# Substitutions in a nanobody against a Paraglaciecola integrase protein

The starting design is a nanobody that sits against two loops of its target, an integrase DNA-binding domain-containing protein from Paraglaciecola.

Target sequence: MPENRLKFTLRRLEKLEPVVKRTKFYDTENKGLVLEMFPTGAKFFRTIKRDGSSNRLITVTIGEFPSVTVEMAIKRHCELISEIINGID

Starting nanobody: EVQLQASGGGFVQPGGSLRLSCAASGATVSRYSMGWFRQAPGKEREFVSAIDGDDPDEHYYADSVKGRFTISRDNSKNTVYLQMNSLRAEDTATYYCAWQTSDSSSSGKTYWGQGTQVTVSS

Predicted structure:
Amino acid sequence: MPENRLKFTLRRLEKLEPVVKRTKFYDTENKGLVLEMFPTGAKFFRTIKRDGSSNRLITVTIGEFPSVTVEMAIKRHCELISEIINGID
Amino acid sequence: EVQLQASGGGFVQPGGSLRLSCAASGATVSRYSMGWFRQAPGKEREFVSAIDGDDPDEHYYADSVKGRFTISRDNSKNTVYLQMNSLRAEDTATYYCAWQTSDSSSSGKTYWGQGTQVTVSS
């Protein structure tokens, strides 16, 4: 069965097989850190977090892999999670 | 098991047109995202076009084919089409159709056709 959950590393994200539809991959190391891959091969890091007060999913785009590195994405992800928890838009 | 049959390839002169078809058969077919990839000898398989299984208005095209190729589908026939206009020598390749299930959180299984040859030459 195909797996869309993996530890994000440069090598693993570079080796993702082509997709025919927009596909989300989930980092096993950072809950809510996602890589969305498009059929074109484009890959974008996003932070997804449910806002407890509104019960809505908040999605924020961090940037495009590989210009945004895994390390940069994790750093920004943690900042975004903190902002959402503290109510900062 | 889903099986894909691609057809419609052939020889055409530069500036010509071809229409590729890819029909699916299998026991149960849920909504699929459908696409075309191509591979020229000695090169890696590259993306050409895709159409989303959930949002019929979501189309993707490689930059090299935008404005010349149009992807479409007929769900009643389990078939995806690629209309190729203004063909160029660099479009010469084996064209493969691909279908990918819309499984939940997983990437789903991708089914590949055997391919159809397109040759654009004077």
């Amino acid at each position: 069965m195909p797996e869309n959950r993996l530890k994000f590393t440069l090598r693993r994200l570079e080796k993702l097989e082509p997709v025919v539809k927009r596909t989300k991959f989930y980092d096993t190391e950072n809950k809510g850190l996602v890589l969305e891959m498009f059929p074109t091969g484009a890959k974008f890091f996003r932070t997804i977090k449910r806002d407890g007060s509104s019960n809505r999913l908040i999605t924020v785009t961090i940037g495009e892999f590989p210009s945004v590195t895994v390390e940069m994405a994790i750093k920004r992800h943690c900042e975004l999670i903190s902002e959402i928890i503290n109510g900062i838009d | 098991e889903v099986q894909l049959q691609a057809s419609g390839g052939g020889f055409v002169q530069p500036g010509g047109s071809l229409r590729l078809s890819c029909a699916a058969s299998g026991a149960t077919v849920s909504r699929y995202s459908m696409g075309w990839f191509r591979q020229a000898p000695g090169k890696e398989r590259e993306f050409v076009s895709a159409i989303d299984g959930d949002d019929p208005d979501e189309h993707y095209y490689a930059d090299s084919v935008k404005g010349r190729f149009t992807i479409s589908r007929d769900n009643s026939k389990n078939t995806v089409y690629l209309q190729m206009n203004s063909l160029r020598a660099e479009d010469t390749a084996t064209y493969y159709c691909a279908w990918q299930t819309s499984d939940s959180s997983s990437s789903g299984k991708t089914y590949w056709g055997q391919g159809t040859q397109v040759t654009v030459s004077s």

Every structure and every change in binding described here is computed, and none has been measured. Residues are numbered sequentially along each chain, without an antibody numbering scheme. Target residues are labelled as such, and all others are the nanobody's.

S33 in CDR1 and Q100 in CDR3 lie against target V20 and K21, and Q100 hydrogen bonds to that valine's backbone. Framework F37 meets target P18. At the other loop, A50 in CDR2 touches target P39, while framework F47 covers target P39 and T40. Framework Y60 spans target R22, F38, P39 and T40, and E58 in CDR2 forms a salt bridge with target R22.

Each round modifies the parent sequence, meaning the best design so far, and is judged against it.

## Round 1: A50L/S105N

A50L/S105N is strongly disfavored by the calculation. In the parent sequence, A50 rests against target P39, while S105 in CDR3 has no lasting contact. The variant yields no reliable model of the complex. Leucine may be too large for the space alanine occupies, although the two substitutions are not tested separately.

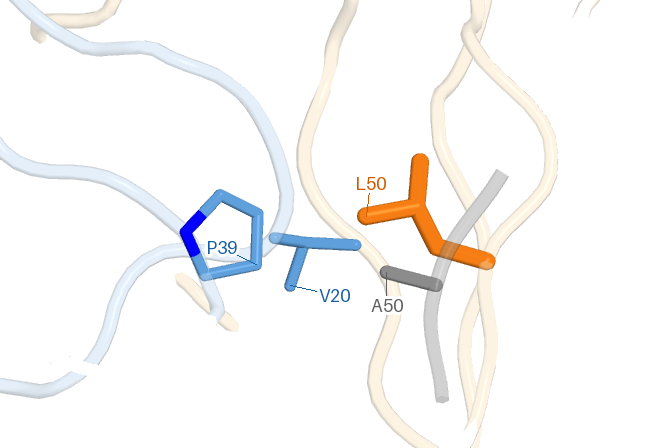
A50L beside target V20 and P39, with the old side chain in gray, the new one in orange and target residues in blue. The close-ups each come from a single predicted structure, whose polar contacts are dashed; the text counts only contacts that most of the models share.

## Round 2: S102N/S105D

With S102N/S105D, the nanobody is predicted to bind more tightly, and this variant becomes the parent sequence. Both positions lie in CDR3. Residue 102 only grazes target K21 before and after, and residue 105 has no stable partner in either model. Further along the loop, T110 gains a hydrogen bond to the backbone of target P18. The pair may shift how CDR3 settles, but their own contacts do not explain the gain.

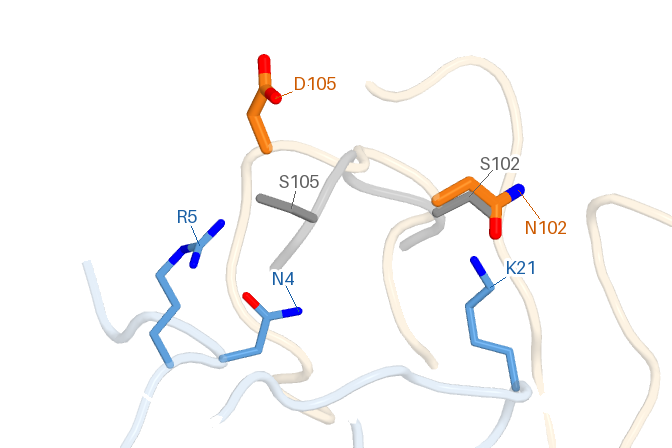
S102N/S105D with target N4, R5 and K21.

## Round 3: S107L/G108L

S107L/G108L, also in CDR3, ranks far worse and is dropped. Residue 107 moves from target E3 to target M1. G108 only skims target N4, V19 and T23, whereas L108 presses against target T23 and F25. Meanwhile, the hydrogen bond from Q100 to target T23 disappears, and target P18 loses both its backbone bond to T110 and its contact with W112. The leucines appear to gain local packing by displacing their neighbors.

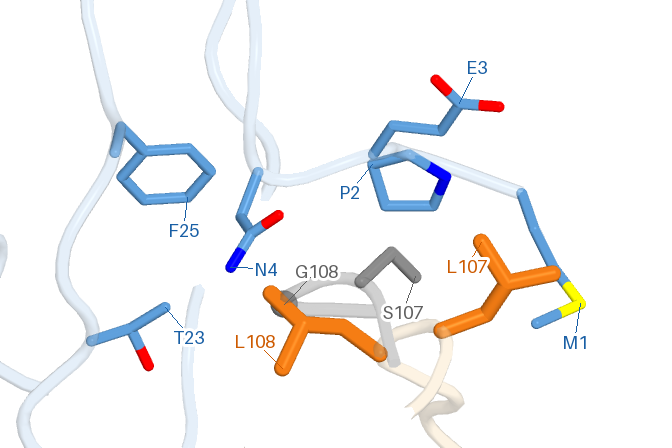
S107L/G108L with target M1, E3, N4, T23 and F25.

## Round 4: A50L/T110S

A50L/T110S is predicted to be strongly deleterious. In the parent sequence, A50 meets target P39 and T110 bonds to the backbone of target P18, but the variant cannot be placed with confidence. Serine retains threonine's hydroxyl, and both variants containing A50L fare alike. Suspicion therefore falls on the leucine, though neither round isolates it.

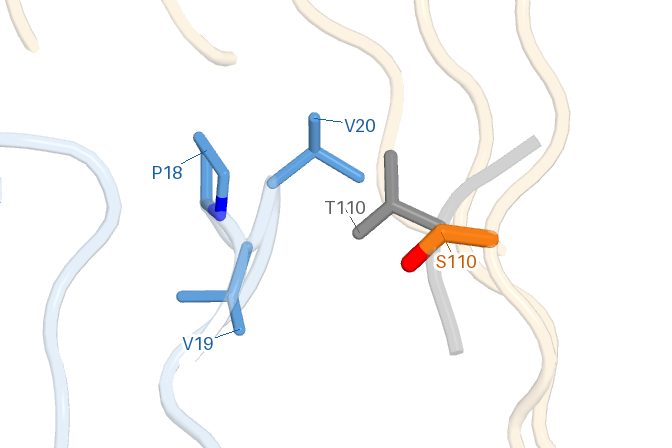
T110S, overlaid on the parent's pose, with target P18, V19 and V20.

## Round 5: M34I/T110L

The calculation favors M34I/T110L, and both substitutions are carried forward. Residue 34 in CDR1 remains at the fringe of target V20. In CDR3, L110 gives up threonine's hydrogen bond and instead lies across target P18 and V20, nonpolar side chains that suit leucine. D52 gains a salt bridge to target K21, while Q100 loses its packing against target V20 and K21, and W112 leaves target P18. Better hydrophobic coverage is a plausible explanation, but M34I may also contribute.

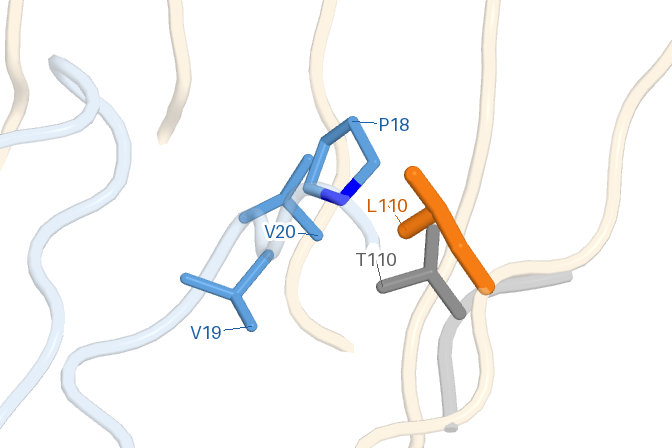
T110L with target P18, V19 and V20.

## Round 6: N102W/S106Q

The CDR3 variant N102W/S106Q is predicted to bind much more weakly. N102 by now rests against target K21, as does the tryptophan replacing it, while Q106 loses serine's faint contact with target N4. Q100 gains contact with target V20 but loses its hydrogen bond to target T23, and A50 parts from target V20. The larger side chains seem to disturb the fit without finding new partners.

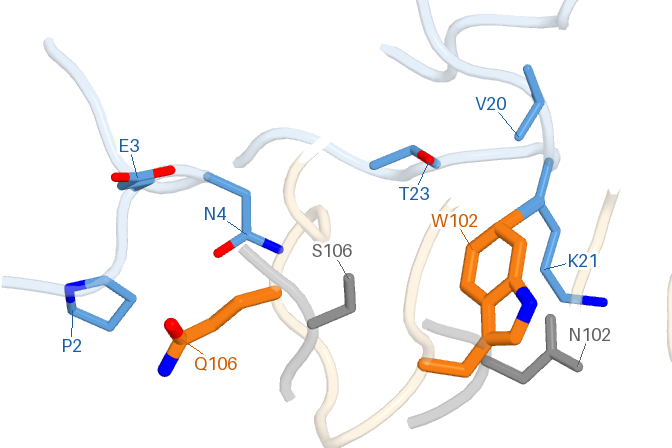
N102W/S106Q with target N4, V20, K21 and T23.

## Round 7: D52S

D52S ranks worse, so the parent sequence stands. The CDR2 aspartate pairs with the positive charge of target K21, whereas the shorter, neutral serine makes no persistent contact. Q100 gains packing against target V19, V20 and K21, evidently too little to compensate. This single substitution suggests that the salt bridge is worth keeping.

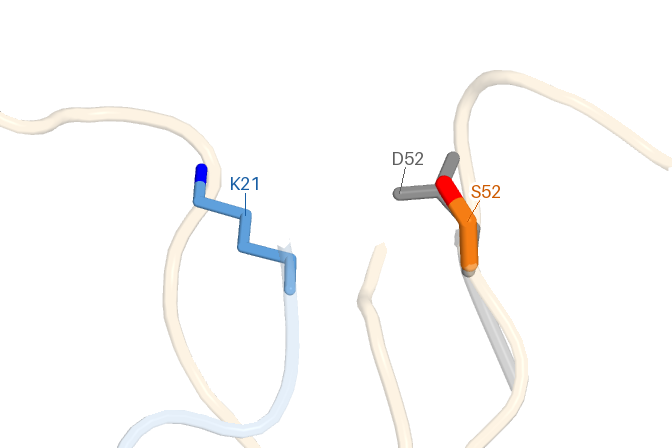
D52S with target K21.

## Round 8: G35A

G35A is predicted to be highly deleterious. Glycine at this CDR1 position scarcely reaches target V20, while alanine's methyl group meets it directly. Q100 also gains contact with that valine, but F37 and A50 lose theirs, and the salt bridge from D52 to target K21 breaks. Glycine probably leaves the room that target V20 needs to settle against the nanobody.

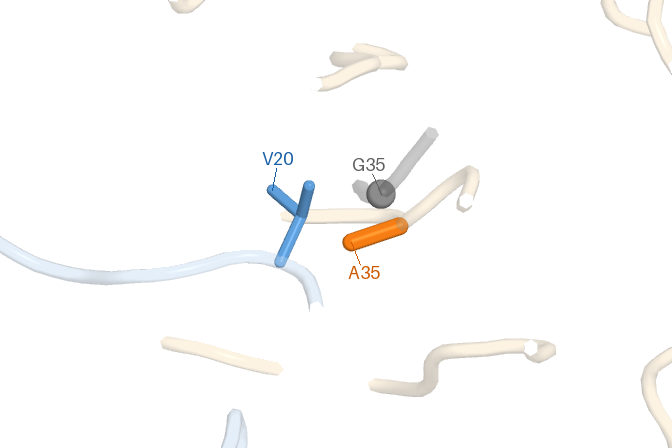
G35A with target V20.

## Round 9: A50W/Q100Y

A50W/Q100Y ranks far below the parent sequence. Before the change, A50 touches target V20 and P39, and Q100 hydrogen bonds to target T23 and the backbone of target V20 and K21. Afterward, no dependable binding arrangement emerges. Tryptophan may overfill the alanine site, and tyrosine cannot reproduce the donor and acceptor geometry of glutamine's amide. Either could be responsible.

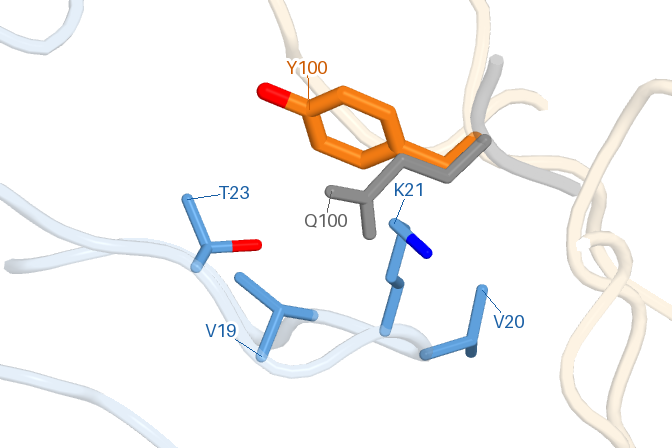
Q100Y, overlaid on the parent's pose, with target V19, V20, K21 and T23.

## Round 10: N102S/S107P

Weaker binding is predicted for N102S/S107P. Returning residue 102 to serine loosens its contact with target K21, and proline moves residue 107 from target E3 to target N4 and T23. As in round 6, Q100 gains packing against target V20 and loses its bond to target T23, while A50 leaves target V20. Either the shorter serine or proline's restricted backbone could reposition CDR3.

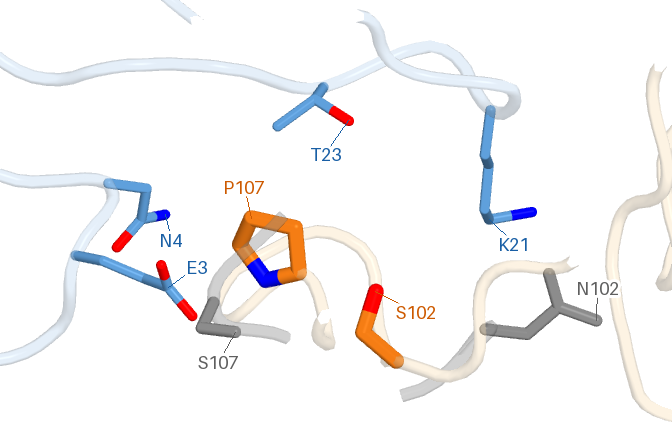
N102S/S107P with target E3, N4, K21 and T23.

## Round 11: E58F

The calculation strongly disfavors E58F. In the current parent sequence, E58 makes only glancing contact with target R22. Phenylalanine lies against that arginine, and Q100 gains contact with target V19 and V20, but D52 loses its salt bridge to target K21. Removing a negative charge near these basic residues may cost more than an aromatic contact returns.

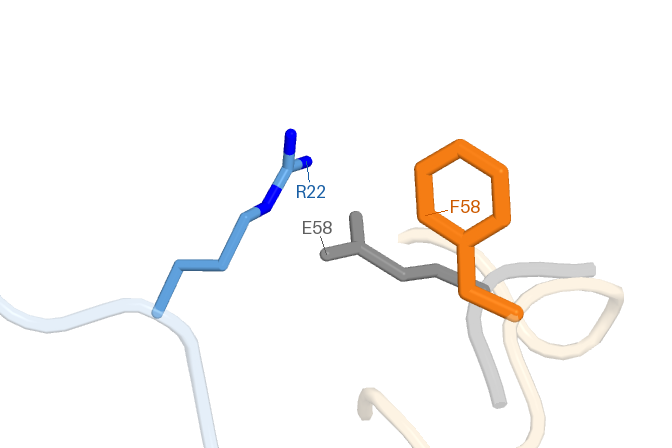
E58F with target R22.

## Round 12: S106N

S106N is predicted to be deleterious. Serine and asparagine at this CDR3 position both merely brush target N4, and the only other change is added packing between Q100 and target V20. The contacts do not account for this result.

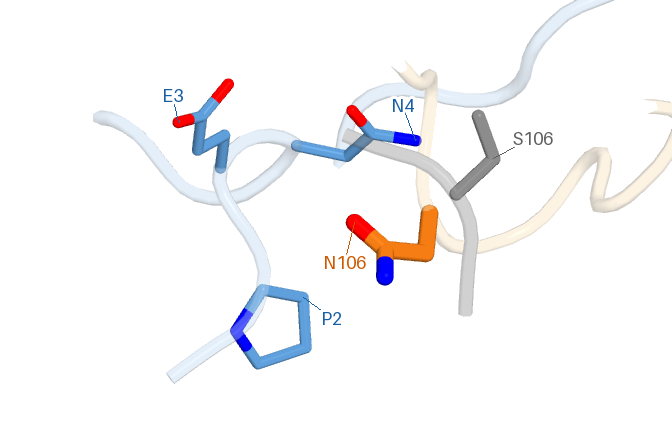
S106N with target P2, E3 and N4.

## Round 13: A50P/D54W

Much weaker binding is predicted for A50P/D54W, both in CDR2. In the parent sequence, A50 sits against target V20 and P39, and D54 forms a salt bridge with target K21. The variant has no trustworthy placement on the target. Proline may distort the strand carrying residue 50, and tryptophan removes a complementary charge, but their effects cannot be separated.

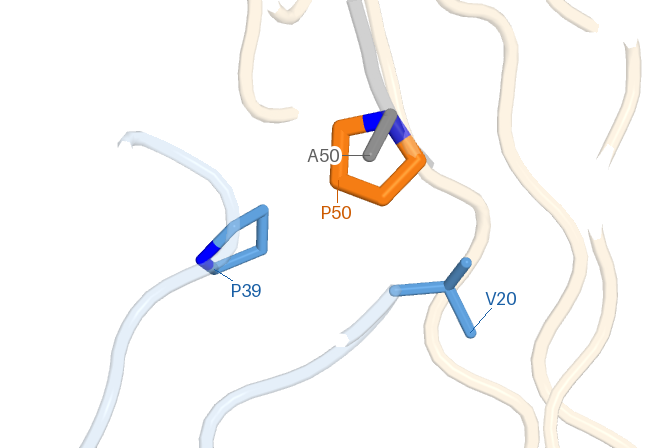
A50P with target V20 and P39.

## Round 14: A98L/N102T

The CDR3 pair A98L/N102T ranks far worse. L98 reaches target V20, which alanine hardly touches, while T102 keeps little of asparagine's contact with target K21. Q100 gains contact with target V20, but F37 loses it. The salt bridge from D52 to target K21 and the hydrogen bond from Q100 to target T23 also disappear. The resemblance to G35A suggests crowding around the valine, although N102T may share the blame.

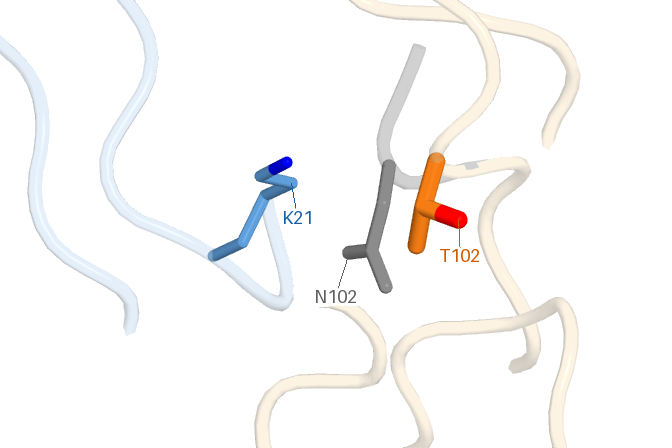
N102T with target K21.

## Round 15: S33N

S33N is heavily disfavored by the calculation. The CDR1 serine fits against target V20 and K21, and with asparagine the complex can no longer be modelled confidently. Both residues are polar and neutral, so the likely problem is asparagine's size or shape in a close-fitting site.

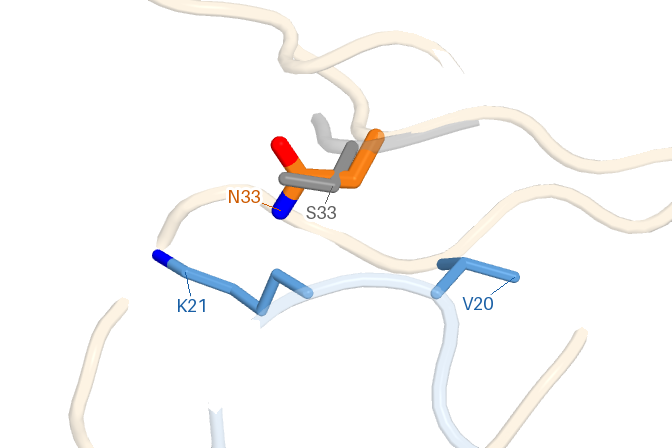
S33N with target V20 and K21.

## Round 16: G108A

G108A is predicted to be beneficial and joins the parent sequence. Glycine only skirts target P18, V19 and T23, whereas alanine rests against target F25 and hydrogen bonds through its backbone to target N4. Nearby, S104 gains a bond from its own backbone to target N4, contact with target K21, and a hydrogen bond to the backbone of target R22.

Alanine is less flexible than glycine and may steady CDR3 in a useful shape. Leucine also reaches target F25 in round 3, so touching that ring is no guarantee of improvement. The difference may lie in leucine's bulk or the accompanying S107L.

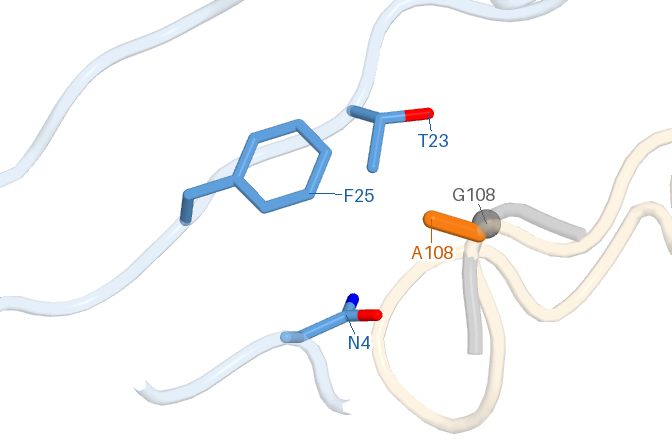
G108A with target N4, T23 and F25.

## Round 17: T101S/S107G

T101S/S107G ranks worse and is not kept. Both CDR3 positions remain peripheral: residue 101 grazes target K21, and the light contact of residue 107 shifts from target N4 to target E3. Q100 gains packing against target K21, but D52 loses its salt bridge to that lysine, and S104 lets go of target K21 and the backbone of target R22. Greater loop flexibility could explain these indirect losses.

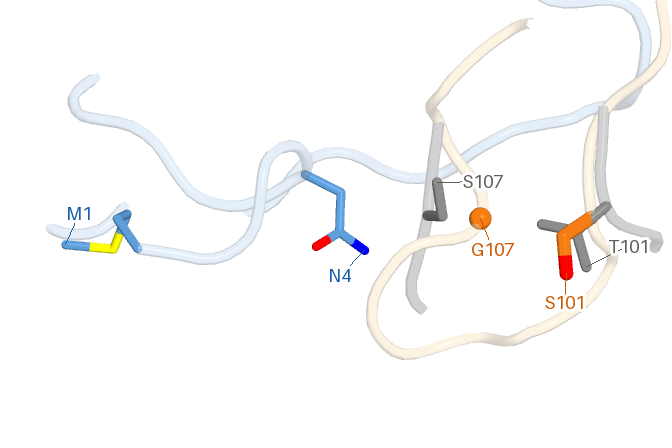
T101S/S107G with target M1 and N4.

## What this target wants from a binder

The best design overall comes from round 16 and carries M34I/S102N/S105D/G108A/T110L. It ranks far better than the starting design, and its interface is predicted with confidence.

Final nanobody: EVQLQASGGGFVQPGGSLRLSCAASGATVSRYSIGWFRQAPGKEREFVSAIDGDDPDEHYYADSVKGRFTISRDNSKNTVYLQMNSLRAEDTATYYCAWQTNDSDSSAKLYWGQGTQVTVSS

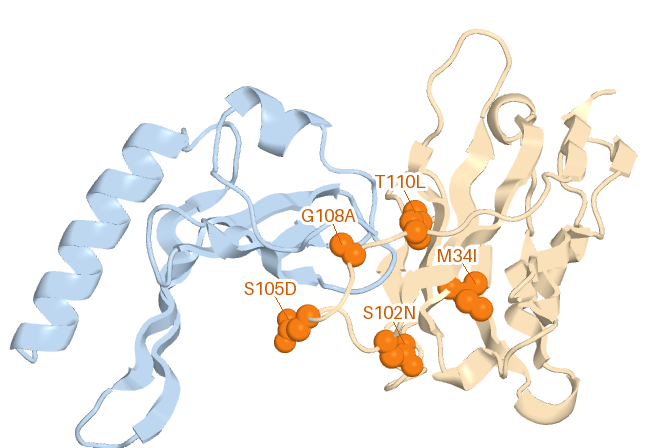
The final complex, with the target in pale blue, the nanobody in pale orange and side chains that differ from the start as orange spheres.

The predictions favor nonpolar coverage of both target loops. F37 and L110 cover target P18 and V20, while F47 and Y60 cover target P39 and T40. Close around target V20, they favor the small residues S33, G35, A50 and A98. Single substitutions support this at positions 33 and 35, whereas the evidence at 50 and 98 comes from paired changes.

For the target's basic residues, the predictions favor an acidic CDR2, with D52 and D54 pairing with target K21, and E58 with target R22. In CDR3, they favor retaining the amide of Q100, which bonds to target T23 and the backbone of target V20 and K21. Compact S104 and A108 engage target N4, with the alanine also meeting target F25. In the final model, D105 hydrogen bonds to target Y26.

The changes to avoid, on these predictions, are added bulk around target V20, loss of negative charge facing target K21 and R22, and new packing that displaces the established polar contacts.